Q: The target is a FeoC domain-containing transcriptional regulator of the helix-turn-helix type from Gammaproteobacteria, possibly one domain of it: MILTRLKDHLVVNGRTNRTELAKIFGISEDGIDAMLTLWVAKGKISTTVSERPRLGQLNCDVYYRWNEEYELAVTVIN

The starting antibody Fv is: VH: QITLKESGPTLVKPTQTLTLTCTVSGFSVTSYNIHWIRQPPGKALEWLGVIHVTDLKSYNAAFMSRLTITKDNSKNQVVLTMNNMDPVDTATYYCARQDRNRWSLDYWGQGTLVTVSS VL: DIQMTQSPSSLSASVGDRVTITCKASQDIIYELAWYQQKPGKAPKLLIYDTSNRFTGVPDRFSGSGYGTDFTFTISSLQPEDIATYFCQQHYGGRFTFGQGTKLEIK

Where does it sit on the target?

A: All structures and binding changes here are computational predictions, not observations. Numbering is sequential along each chain; antibody residues are marked heavy or light, and the rest are the target's. Heavy CDR-H2 covers a helix bearing D8, V11 and V12, while CDR-H3 meets the acidic loop at E68 and E69. The light chain reaches N13, R15 and strands carrying T48, Y63 and I77.

Q: In the first trial, does heavy T54S with light I30L strengthen binding?

A: No, predicted binding stays about the same. Heavy position 54 only grazes V11 either way. Light L30 keeps Y63 and adds I77, but light Y31 and light G93 lose their hydrogen bonds to T48 and N13, respectively. The start remains the working design.

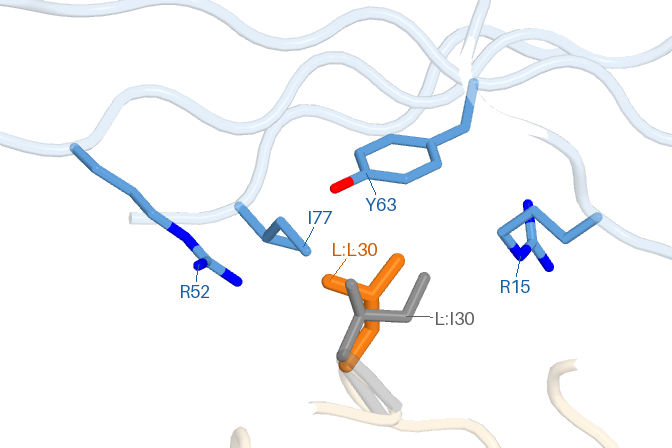
Light I30L near target Y63 and I77, with the old side chain gray, the new one orange and target residues blue. Dashes in these pictures mark polar contacts in a single prediction; the text goes by what most predictions agree on, which may be fewer bonds.

Q: Which direction does affinity move with heavy V53T and light E32D?

A: Upward, in the prediction, and both are kept. The shorter light D32 preserves the salt bridge to R15, while heavy position 53 still just brushes E68. Elsewhere, light D50 pairs with R65, light Y31 reaches T75 and heavy R100 gains a backbone hydrogen bond with E68, though heavy L56 leaves V11. The benefit may be indirect.

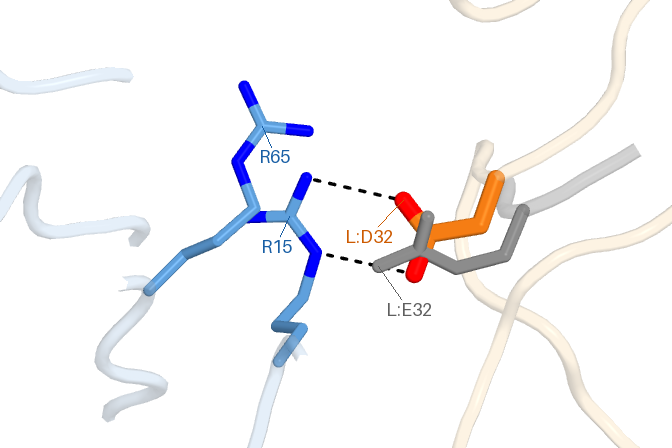
Light E32D near target R15 and R65.

Q: Is a variant with heavy R100W and W103Y plus light D32G and G94S likely to gain or lose affinity?

A: It is predicted to lose a great deal, and is dropped. No reliable pose emerges, so the new contacts are unknown. Removing the charges that paired heavy R100 with E69 and light D32 with R15 is a plausible cause.

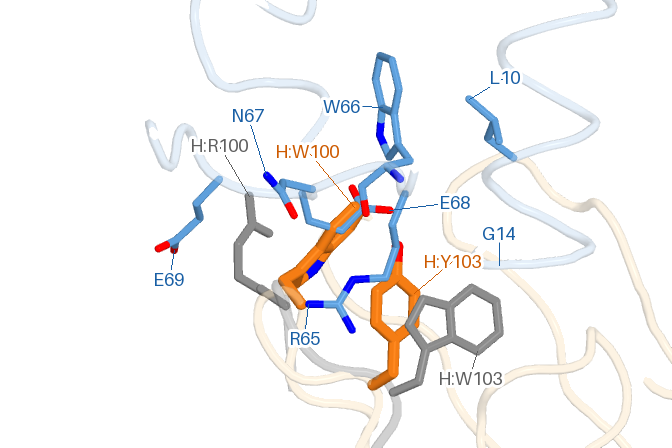
Heavy W103Y and R100W overlaid on the earlier pose, near target R65, E68 and E69.

Q: Do heavy R100F and N101P strengthen binding?

A: No, modelled binding gets weaker, so neither stays. Phenylalanine lies against V11, W66 and E68 but cannot form arginine's salt bridge to E69. Proline, lacking hydrogen-bond donors, loses asparagine's bonds to R65, E68 and E69. New light-chain salt bridges to R52 and R65 apparently fail to compensate.

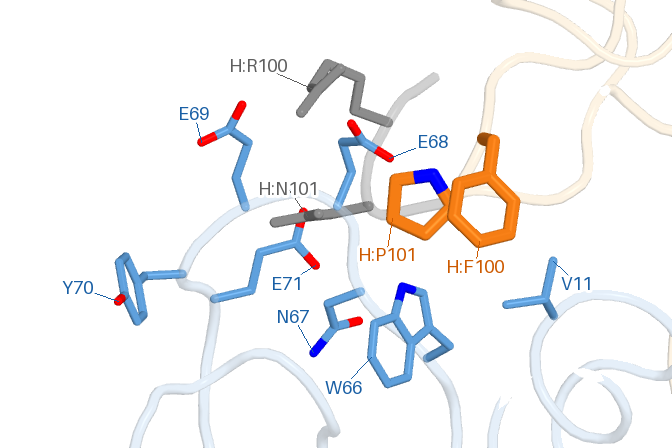
Heavy N101P and R100F near target W66, N67, E68 and E69.

Q: Where does affinity go with heavy L56I plus light I30V, D32K and H91F?

A: Sharply downward, by prediction, and the set is discarded. The variant cannot be placed with confidence. Light D32K puts a positive charge where an acid paired with R15, so repulsion may contribute.

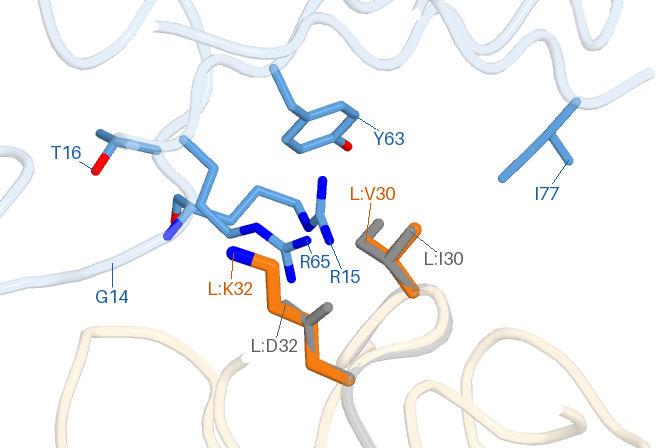
Light D32K and I30V overlaid on the earlier pose, near target R15 and Y63.

Q: How do you assess heavy N33I and N101D with light I30H and Y92W?

A: A large loss of affinity is expected, so the working design stands. Heavy N101D brings an acid to a position facing E68 and E69, which could repel it. With four substitutions and no dependable pose, that remains a guess.

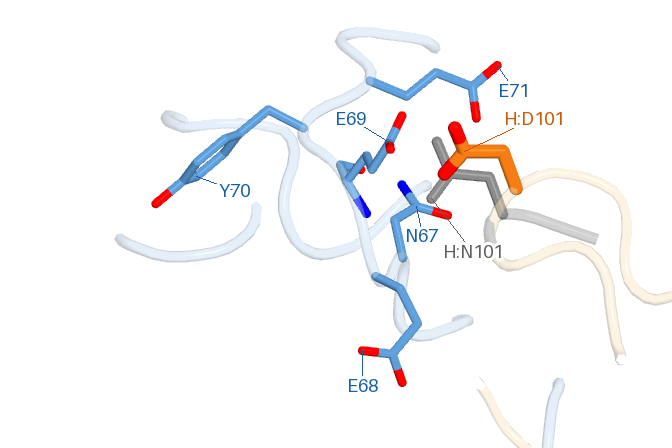
Heavy N101D overlaid on the earlier pose, near target E68, E69 and E71.

Q: Does heavy W103H strengthen binding?

A: Yes, it strengthens predicted binding and is carried forward. Tryptophan lay against V11, G14 and R65; the smaller, polar histidine keeps R65 and hydrogen-bonds to N67. Heavy T53 gains a hydrogen bond to E68, heavy S58 gains one to the V12 backbone, and heavy L56 regains V11, although heavy N101 loses bonds. Less bulk may let CDR-H2 settle closer.

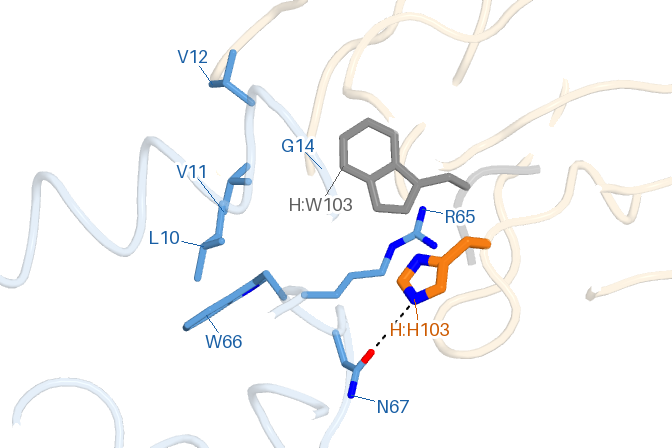
Heavy W103H near target V11, G14, R65 and N67.

Q: Which way does affinity move with heavy S31H, H52F and H103D plus light Y92N?

A: Far downward, as computed, and none is kept. Rings disappear where heavy H103 met R65 and light Y92 met R15 and Y63. That could cost packing, but the pose is too uncertain to tell.

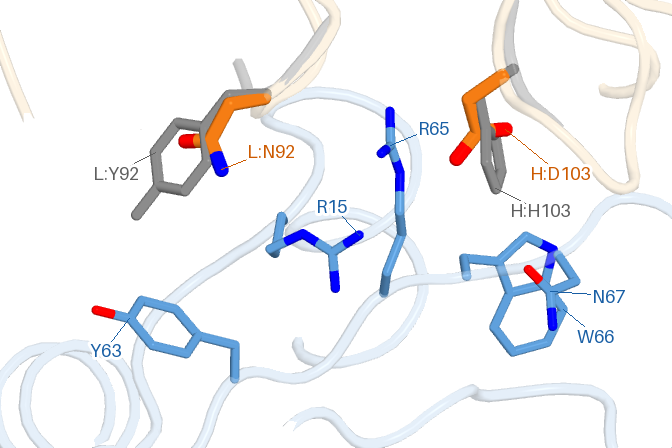
Light Y92N and heavy H103D overlaid on the earlier pose, near target R15, Y63 and R65.

Q: Would heavy T53V and N101R with light H91N and Y92F gain or lose affinity?

A: A gain is predicted, and all four join the working design. Heavy R101 trades asparagine's hydrogen bond to E71 for contact with E69, where positive charge should suit. Heavy V53 gives up the hydrogen bond to E68. Light N91 retains hydrogen bonds to R65, and light F92 retains R15 and Y63. No single substitution can be credited.

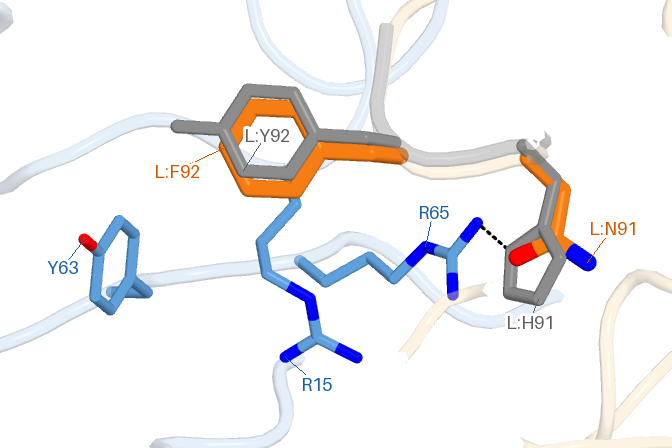
Light Y92F and H91N near target R15, Y63 and R65.

Q: Do heavy L56I and R100Y with light Y31G and G93A strengthen binding?

A: No, computed binding weakens, and they are set aside. Heavy I56 holds V11 but loses D8 and V12, heavy Y100 forfeits the E69 salt bridge, and light G31 has no side chain to reach T48. Light position 93 stays peripheral.

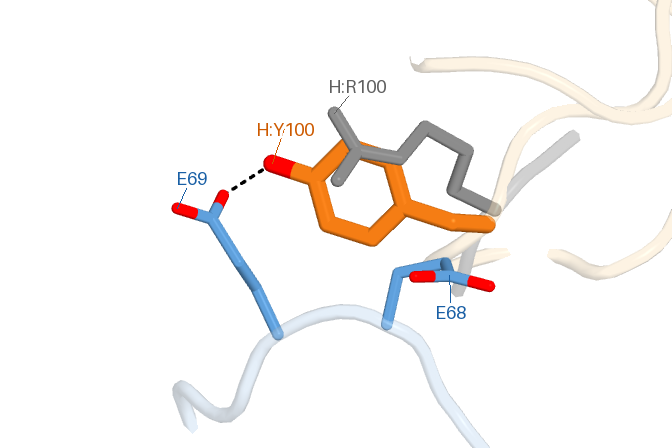
Heavy R100Y near target E68 and E69.

Q: What direction does affinity take with heavy L56I, R101D and H103Y plus light F92Y?

A: Downward, in the model, leaving the working design unchanged. Heavy I56 again loses D8 and V12, and heavy D101 puts negative charge beside E69; both probably hurt. Heavy Y103 hydrogen-bonds to the W66 backbone instead of N67, while light Y92 preserves phenylalanine's contacts.

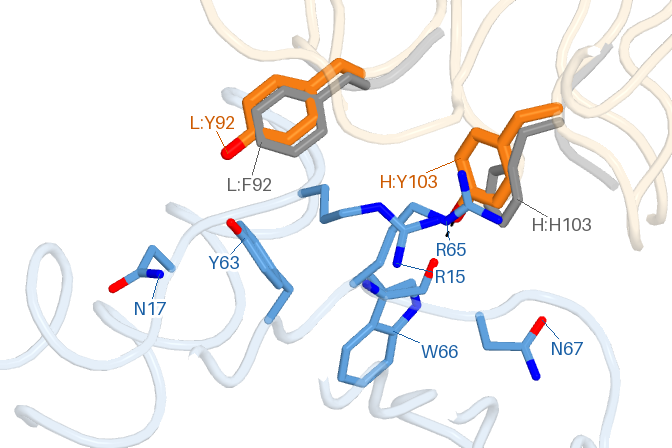
Light F92Y and heavy H103Y near target R15, Y63, R65 and W66.

Q: What is your assessment of heavy V53T and R102H with light I30L and G93S?

A: Affinity is expected to rise, and this becomes the working design. The hydroxyl of heavy T53 restores the hydrogen bond to E68, and heavy R101 gains a backbone bond to R65. These may outweigh light L30 leaving R15 and light N91 losing a bond to R65. Heavy H102 and light S93 scarcely reach the target.

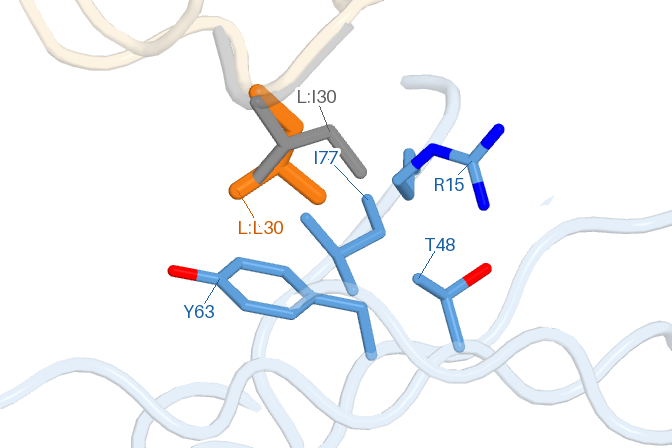
Light I30L near target R15 and Y63.

Q: Does heavy R101K strengthen binding?

A: No, predicted binding is about level, so arginine stays. Lysine keeps the backbone bond to R65 and contact with E69. The salt bridge to E69 goes, as does that from light D28 to R52, suggesting that neither is essential.

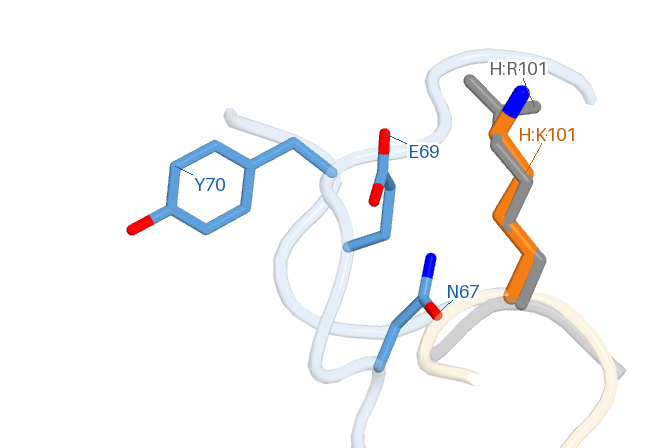
Heavy R101K near target N67 and E69.

Q: Which way does affinity go with heavy N33D, L56V and S58A plus light D32A?

A: Steeply downward, by prediction, and all are dropped. Light A32 loses salt bridges to R15 and R65, heavy V56 loses D8 and V12, and heavy A58 lacks the hydroxyl that bonded to V12. Heavy D33 also sets an acid near E68. A new hydrogen bond from light R95 to N13 seems insufficient to offset this.

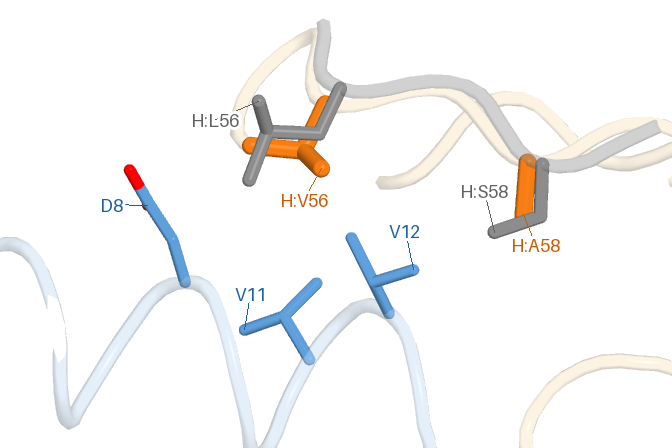
Heavy L56V and S58A near target D8, V11 and V12.

Q: Is a gain or loss likelier with heavy L56R and H103Y plus light N91E and G94Y?

A: A large loss is predicted, so none carries forward. There is no trustworthy pose to explain it. Tyrosine might crowd the spot where light G94 bonded to the N13 backbone, and arginine might fit poorly on the valines that heavy L56 covered.

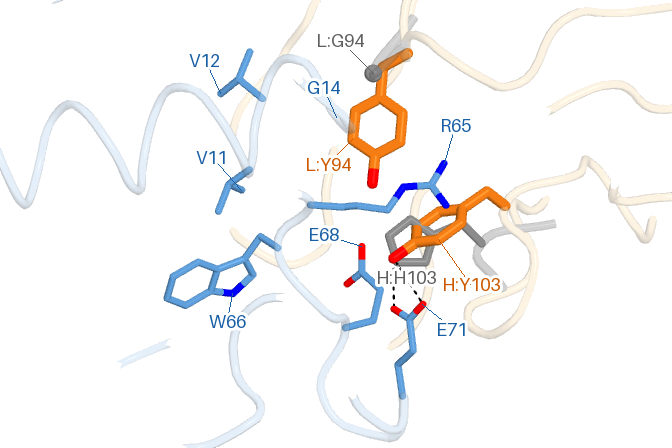
Light G94Y and heavy H103Y overlaid on the earlier pose, near target V12, G14 and R65.

Q: Do heavy S58V, R100D and R101F with light F92M strengthen binding?

A: No, modelled binding gets weaker, and the working design holds. Both arginine salt bridges to E69 vanish, with heavy D100 placing like charge there instead. Heavy V58 touches V12 without a hydrogen bond, while light M92 keeps the existing contacts.

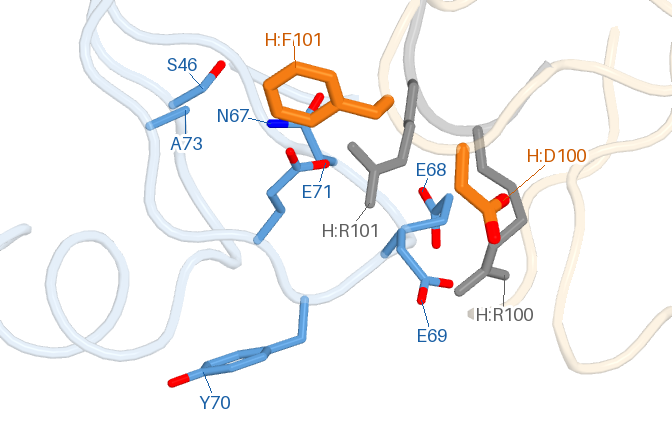
Heavy R101F and R100D near target N67, E68, E69 and E71.

Q: Where does affinity move with heavy T53N and light Y31H?

A: Essentially nowhere, as computed, and neither is adopted. Heavy N53 still hydrogen-bonds to E68, and light H31 keeps I77 while losing T75. Some heavy-chain packing against E68 and E69 also goes, apparently at little net cost.

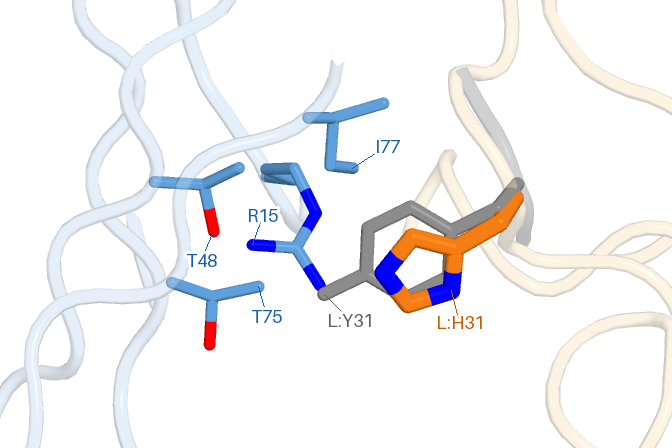
Light Y31H near target T75 and I77.

Q: Which design comes out best overall?

A: The one carrying heavy V53T, N101R, R102H and W103H with light I30L, E32D, H91N, Y92F and G93S. It is predicted to bind far better than the start, with a confidently modelled interface: VH: QITLKESGPTLVKPTQTLTLTCTVSGFSVTSYNIHWIRQPPGKALEWLGVIHTTDLKSYNAAFMSRLTITKDNSKNQVVLTMNNMDPVDTATYYCARQDRRHHSLDYWGQGTLVTVSS VL: DIQMTQSPSSLSASVGDRVTITCKASQDILYDLAWYQQKPGKAPKLLIYDTSNRFTGVPDRFSGSGYGTDFTFTISSLQPEDIATYFCQQNFSGRFTFGQGTKLEIK

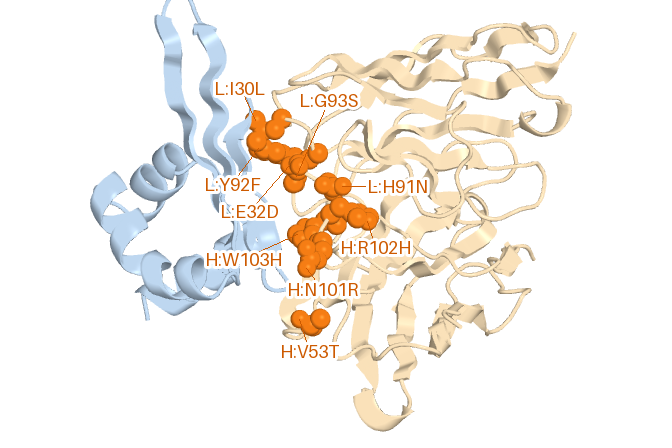
The final complex, with the target pale blue, the binder pale orange and side chains that differ from the start as orange spheres.

Q: What does this target want from a binder?

A: The predictions favor complementary charges: heavy R100 and arginine or lysine at heavy 101 facing E69, and light D32 facing R15 and R65. They favor histidine over tryptophan at heavy 103, the only gain traced to one substitution.

Along the helix, they favor heavy L56 covering V11 and V12, with the hydroxyl of heavy S58 bonding to the target backbone. A small polar residue at heavy 53 suits E68, though valine is tolerated. Rings at light 31 and light 92 cover the strands, and light G94 meets the N13 backbone.

They disfavor acids near E68 and E69, removing the acid at light 32, and replacing heavy L56, heavy R100 or light G94. Those warnings come from trials with several substitutions, so each position's share is inferred.